The target is the ribonuclease E inhibitor RraB from Pseudoalteromonas.

Target sequence: MMEEFPNDDDGRTLKELAQYGIKTGSKIDIEFYCYAKDLTTAKSICDEKFVSDNYETDIFENEEADSSLESISVYFKKNVILNYENVINEQLELNRILSEFGTKCDGWGALIDSPNS

Starting minibinder: EVIYIFPSSKYPNARIPLSEIVDKPDQTEKELRKKILEVTASNGLIIDKNMLRRLVYVAKKYQKRLQ

Structure prediction before any mutation:
């Protein structure tokens, strides 16, 4: 049943994806996020074997001078079989690695093409 | 239309219409930020700096796809 989603942020997002036709069990690209304290840390995170083996990574630095944040954005893209357990487990595994770098997974998201336009 | 969907306790059923944000292939980061704020405000969403940064990144990725 599509209504088997837990009532938390991740479960509600899965319900929304299902409403756009991306059901539990589908394969989609999702991205997870963290913020590293500096570029050296961001690169070290991307070089971790678990990370490089499992994700396409990217590092984003704002080019706008007046938008200086104290941290560097790191992105982790993976094609997943979409379900609650997988979404939770990916975040847990990332957090185990990221904790060694003083950070944590700050969420996830997905880009979808919607026929509802 | 292309939509970005993400977990949020602030925005139940959070979704951002990227097709409305990226309307030409050469928008600068500054132009994308202004459009993001305009579109999110029009949808009743108040986003913080970290979400803005994430949306700029996502918009830039979509912009590259259009090329």
């Amino acid at each position: 049943m599509m209504e088997e989603f837990p009532n938390d942020d991740d479960g509600r997002t899965l319900k929304e994806l299902a409403q756009y036709g991306i059901k539990t069990g589908s394969k989609i690209d999702i991205e997870f996020y963290c913020y590293a304290k500096d570029l050296t840390t961001a690169k070290s995170i991307c070089d971790e074997k678990f990370v490089s083996d499992n994700y396409e990574t990217d590092i984003f630095e704002n080019e706008e001078a007046d938008s200086s944040l104290e941290s560097i954005s790191v992105y982790f893209k993976k094609n997943v079989i979409l379900n609650y357990e997988n979404v939770i487990n990916e975040q847990l595994e990332l957090n185990r690695i990221l904790s060694e770098f003083g950070t944590k997974c700050d969420g996830w998201g997905a880009l979808i093409d919607s026929p509802n336009s | 239309e292309v939509i970005y969907i993400f977990p949020s306790s602030k925005y139940p059923n959070a979704r951002i219409p990227l097709s409305e944000i990226v309307d030409k292939p050469d928008q600068t980061e500054k132009e994308l930020r202004k459009k993001i704020l305009e579109v999110t405000a029009s949808n009743g969403l108040i986003i913080d700096k970290n979400m803005l940064r994430r949306l700029v990144y996502v918009a830039k990725k979509y912009q590259k796809r259009l090329q």

Every structure and every effect on binding here is predicted by computer, not measured.

Is the Y4K, K60E variant a stronger binder than the starting design?

Prediction: No, far weaker. In the starting design, binder Tyr4 hydrogen-bonds to target Tyr33 and lies against Gly109, Ala110 and Leu111, while binder Lys60 rests on target Phe60. The variant cannot be placed reliably, so its contacts are unknown.

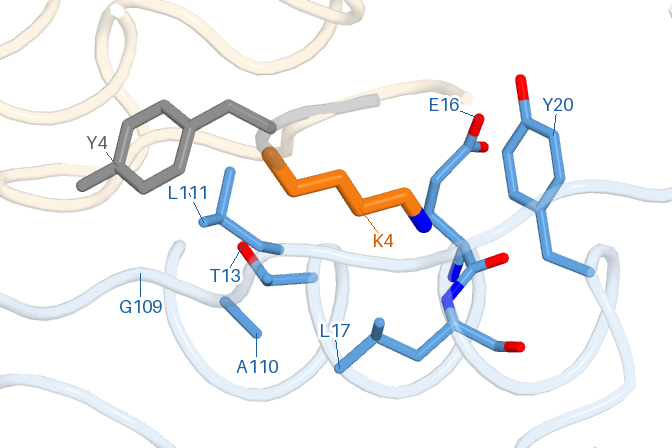
Y4K laid onto the earlier pose near target Gly109, Ala110 and Leu111, with the old side chain gray, the new orange and the target blue. In every panel, a dashed line is a polar contact in that particular model; the description keeps to bonds found in a majority of the models.

What is the expected affinity change for V2K with R54M?

Prediction: A decrease. Binder Lys2 gains a salt bridge to target Asp113, but Met54 gives up arginine's contact with target Tyr33 and its hydrogen bond to the Asp106 backbone. Those losses may outweigh the new charge pair.

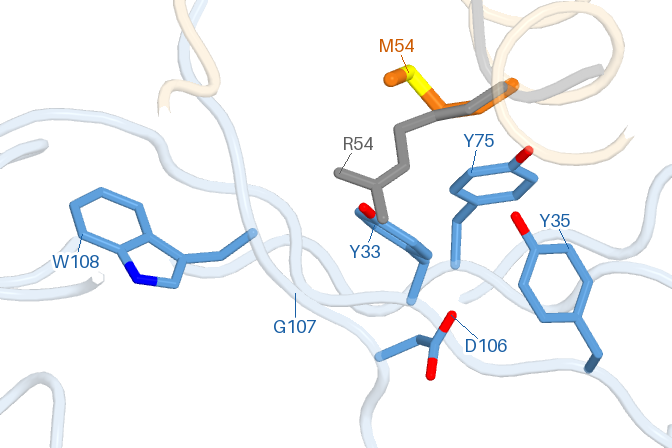
R54M near target Tyr33, Tyr35 and Asp106.

Could you tell me whether Y4Q with V58A tends to improve or spoil binding?

Prediction: It tends to spoil it badly. Binder Gln4 hydrogen-bonds to the target's Ala110 backbone but leaves Tyr33 and Gly109. Binder Ala58 only grazes target Leu111, and binder Leu18 loses it too, suggesting that Leu111 needs more nonpolar cover.

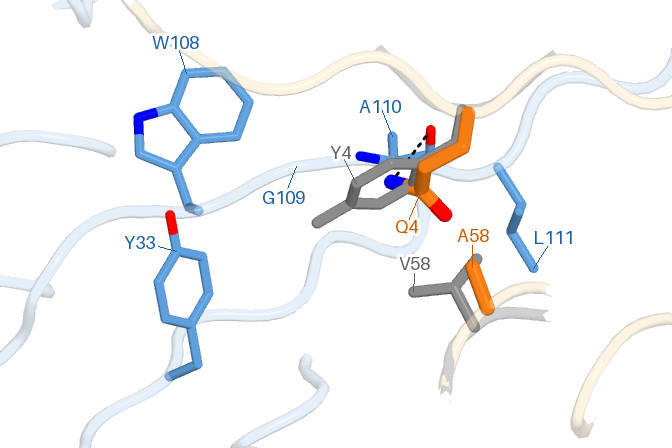
Y4Q and V58A near target Tyr33, Ala110 and Leu111.

Does P7F with S8R make a stronger binder?

Prediction: No, a much weaker one. In the binder's loop, Phe7 leaves target Thr13 but adds a backbone bond to Trp108, and Arg8 forms a salt bridge with target Glu16. These gains don't explain the drop; proline's rigidity may be missed.

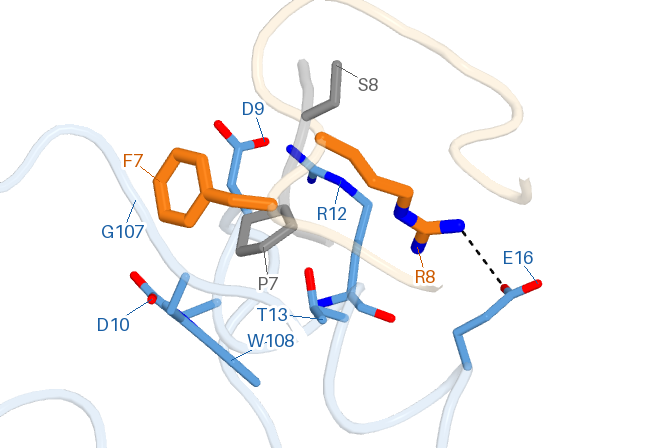
P7F and S8R near target Thr13, Glu16 and Trp108.

What is the expected affinity change for I3H with R53S?

Prediction: An increase, making this the current lead. Binder His3 keeps the backbone bond to target Ile112 but leaves Tyr20. Binder Ser53 trades arginine's broad contacts, including target Tyr35, Phe60, Ser71 and Ser73, for a hydrogen bond to Asn62. Binder Val2 and Pro7 gain target Asp113 and Asp10 respectively, yet the contacts don't readily explain the improvement, and neither change is tested alone.

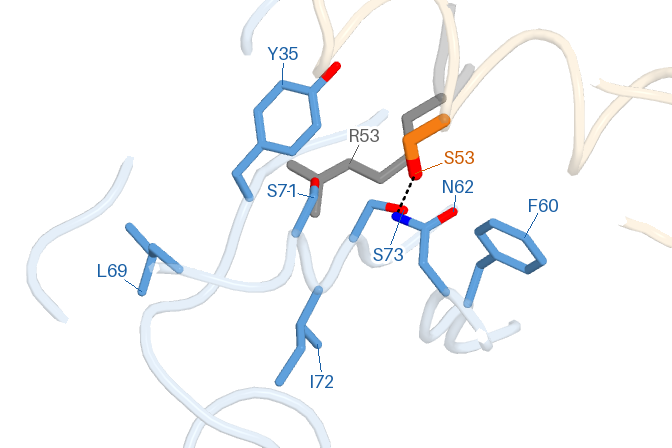
R53S near target Phe60, Asn62 and Ser71.

Does P7K with K49E tend to improve or spoil the current lead's binding?

Prediction: It tends to spoil it. Binder Lys7 forms a salt bridge with target Asp10 but, like Phe7, leaves Thr13. Binder Glu49 loses lysine's hydrogen bond to the target's Leu69 backbone and brings negative charge to an acidic target, which may also hurt.

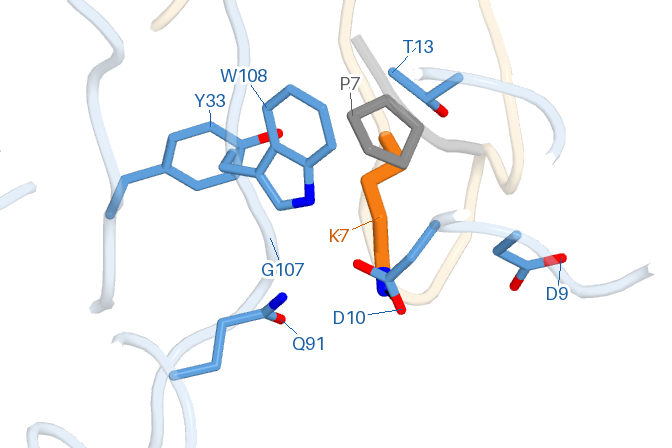
P7K near target Asp10, Thr13 and Trp108.

Is the N50K, R54L variant a stronger binder?

Prediction: No, it's weaker. On the binder's second helix, Lys50 keeps target Tyr35 but loses the hydrogen bond to Ser71. Binder Leu54 still meets target Tyr33 and Tyr75 but cannot hydrogen-bond to Tyr33. As with methionine, a greasy side chain seems a poor substitute for Arg54.

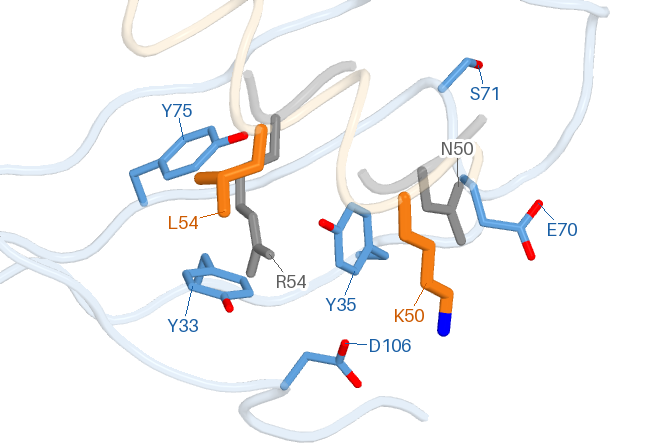
N50K and R54L near target Tyr33, Tyr35 and Ser71.

What is the expected affinity change for Y4R with V58K?

Prediction: A large decrease. Binder Arg4 only brushes target Leu111, and although Lys58 pairs with target Glu31, the binder shifts, breaking its strand's backbone bonds to target Ile112 and Ser114. Charges beside nonpolar Leu111 probably unsettle the strand pairing.

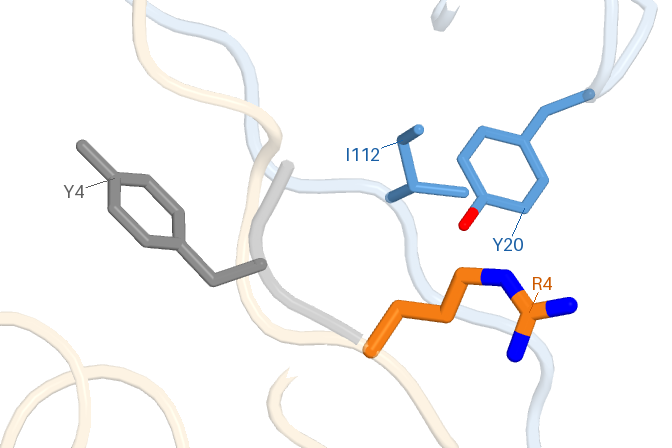
Y4R near target Tyr20 and Ile112, with the old binder laid onto the new pose.

Would V2T with Y4W tend to improve or spoil binding?

Prediction: It tends to spoil it. Binder Thr2 hydrogen-bonds to target Asp113, and Trp4 adds contact with target Ala110. However, binder Asn50 loses its bonds to target Tyr35 and Ser71, perhaps because the larger ring nudges the helix.

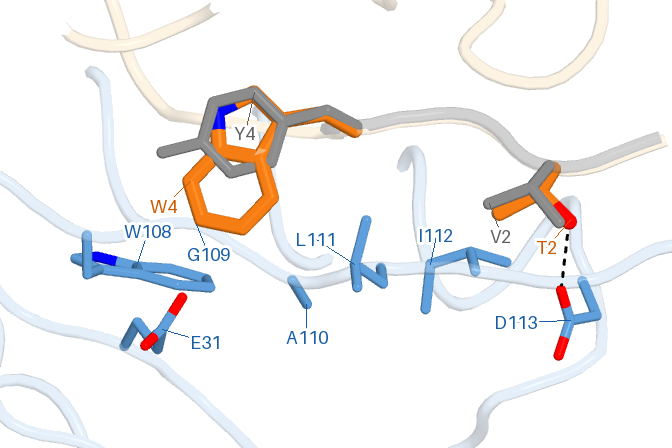
Y4W and V2T near target Ala110, Leu111 and Asp113.

Is the F6P, S9T variant a stronger binder?

Prediction: No, far weaker. Binder residue 6 has little target contact either way, and Thr9 touches target Asp9 without Ser9's backbone hydrogen bond. Binder Pro7 comes away from target Asp9, Asp10 and Thr13, suggesting that the loop is bent out of register.

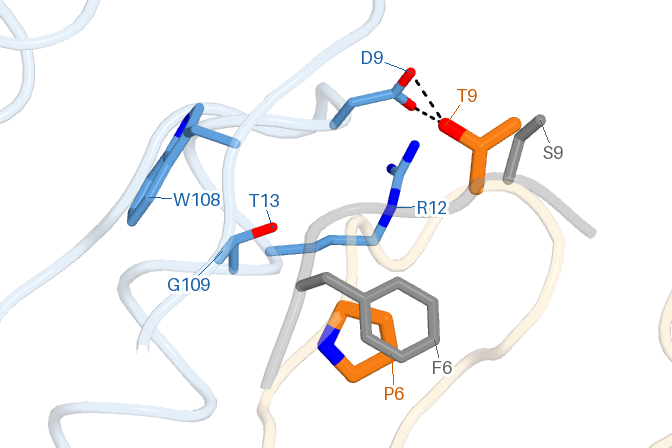
S9T and F6P near target Asp9, Thr13 and Trp108.

What is the expected affinity change for P7Y with S8N?

Prediction: A decrease. Binder Tyr7 hydrogen-bonds to target Asp10 and Gln91, and Asn8 reaches target Tyr33 and Asp106. Yet Thr13 contact goes again, along with binder Ser9's bond to target Asp9, so the loop's original fit may matter more than extra bonds.

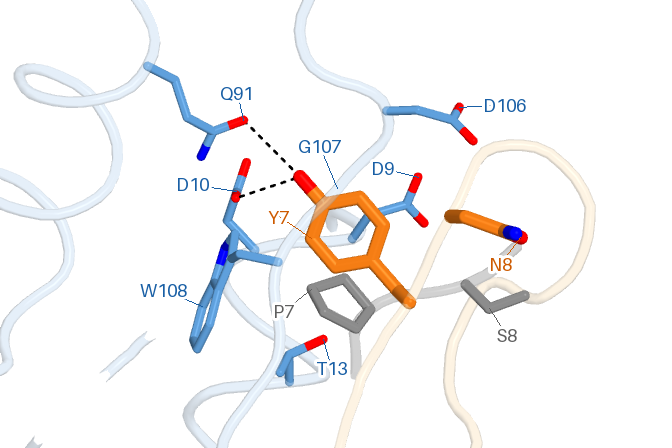
P7Y and S8N near target Asp10, Gln91 and Asp106.

Does I5A with Y57H tend to improve or spoil binding?

Prediction: It tends to spoil it. Binder Ala5 keeps the backbone bond to target Ala110 but no longer reaches Leu17 or Tyr20. Binder His57 retains tyrosine's partners, target Glu31, Asp58, Phe60 and Tyr75, so lost nonpolar bulk at position 5 is the likelier cause.

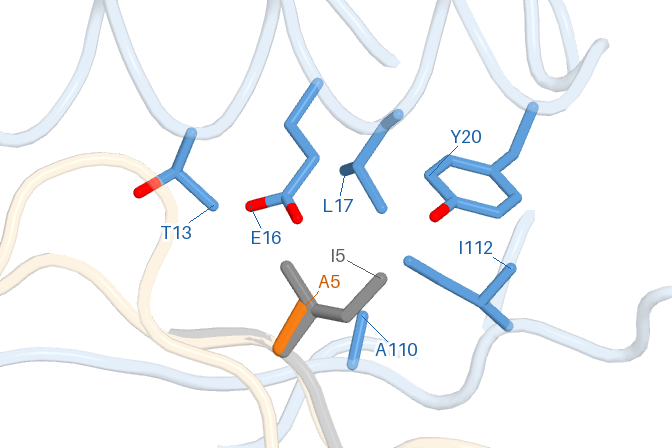
I5A near target Leu17, Tyr20 and Ile112.

Is the E1Q, I5L variant a stronger binder?

Prediction: Yes, stronger, and it becomes the current lead. Binder Leu5 keeps target Leu17, Tyr20 and Ile112 and adds Glu16. Binder Gln1 keeps the backbone bond to target Ser114, gains Ser117 and removes a negative charge. Better filling and less repulsion are both plausible, but this step cannot separate them.

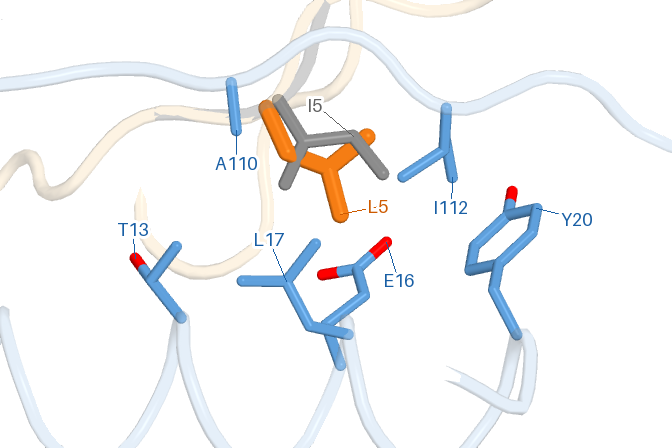
I5L near target Glu16, Leu17, Tyr20 and Ile112.

What is the expected affinity change for Y4F with N50K?

Prediction: A decrease from the current lead. Binder Phe4 keeps target Gly109 and Leu111 and adds Ala110, while Lys50 holds target Tyr35 as asparagine did. The contacts don't explain this, though N50K also appears in an earlier weaker variant.

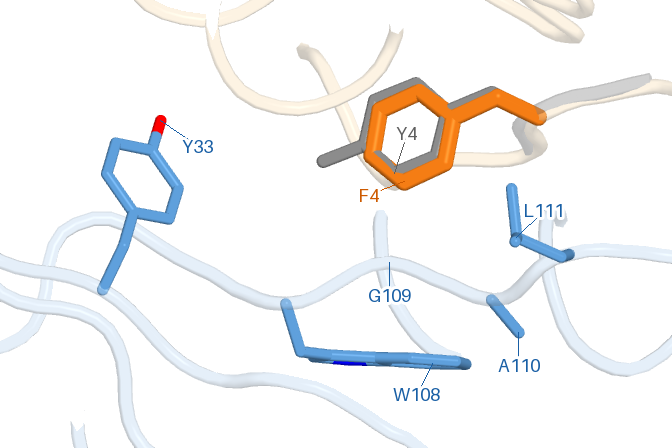
Y4F near target Gly109, Ala110 and Leu111.

Can you say whether H3Y with Y57F tends to improve or spoil binding?

Prediction: It tends to spoil it. Binder Tyr3 adds contact with target Ser114, but Phe57 lacks the hydroxyl that bonds to target Glu31. Binder Arg15 also loses its salt bridge to target Glu16. Either polar loss could contribute.

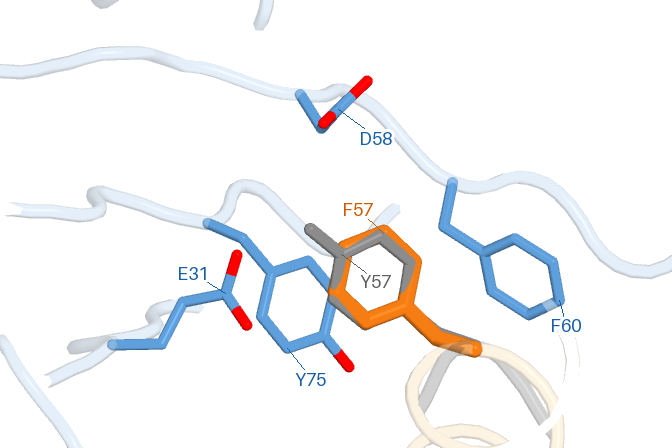
Y57F near target Glu31, Asp58, Phe60 and Tyr75.

Is the S8D, E29Q variant a stronger binder?

Prediction: No, it's weaker. Binder Gln29, on the first helix, removes a like-charge encounter with target Glu63 and bonds to the Glu61 backbone as well. Binder Asp8, like serine, hardly meets target Asp9, but placing an acid so near it may outweigh that relief.

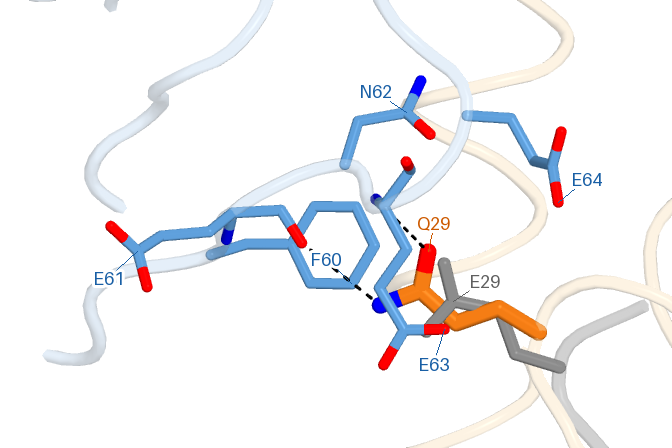
E29Q near target Phe60, Glu61 and Glu63.

What is the expected affinity change for Y57W with R65E?

Prediction: A decrease. Binder Trp57 touches the same target residues as tyrosine but moves its hydrogen bond from Glu31 to Asp58. Binder Glu65 loses arginine's faint contact with target Asp113, and the charge reversal may be unwelcome there.

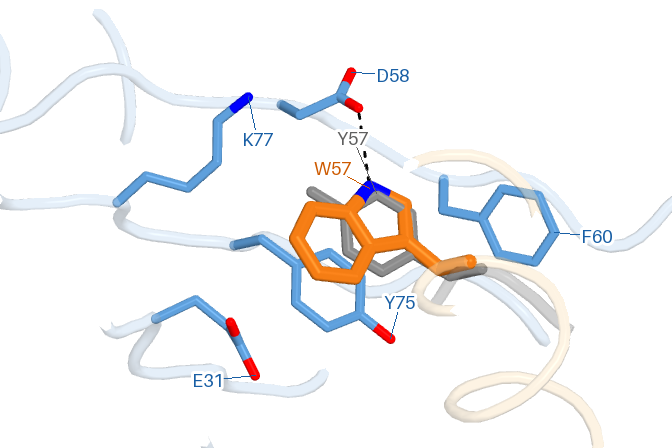
Y57W near target Glu31, Asp58 and Phe60.

The best design overall carries I3H and R53S plus E1Q and I5L. It is predicted to bind far better than the start, with a confidently modelled interface.

Final sequence: QVHYLFPSSKYPNARIPLSEIVDKPDQTEKELRKKILEVTASNGLIIDKNMLSRLVYVAKKYQKRLQ

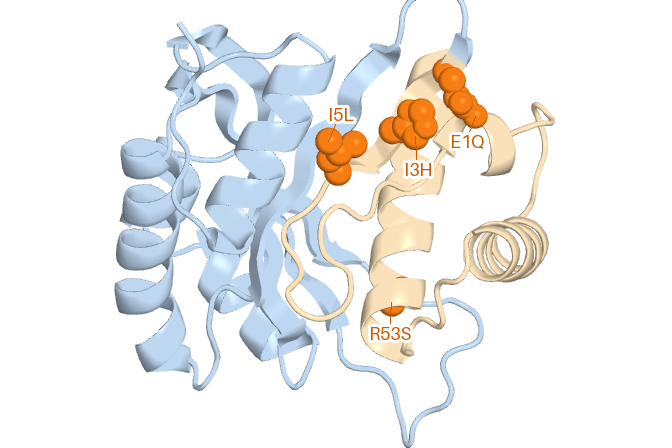
The final complex, target pale blue and binder pale orange, with side chains that differ from the start as orange spheres.

What does this target want from a binder?

With changes made in pairs, single-position preferences remain inferences. The predictions favor a strand whose residues 1, 3 and 5 pair with the backbone of target Ser114, Ile112 and Ala110. On the binder, they favor neutral Gln1, His3, Tyr4 over target Leu111, and a sizeable nonpolar Leu5 against target Leu17 and Tyr20. The loop fares best with rigid Pro7 against target Thr13 and Trp108, and Ser9 bonded to target Asp9.

Along the binder's second helix, they favor Asn50 at target Tyr35, a small polar Ser53 at Asn62, Arg54 at Tyr33, and Tyr57 joining aromatic contact at Phe60 with a hydrogen bond to Glu31. They argue against charges at binder positions 4 and 58, shrinking position 5, reshaping the loop, and adding acidic residues. A new salt bridge is no guarantee of better predicted binding.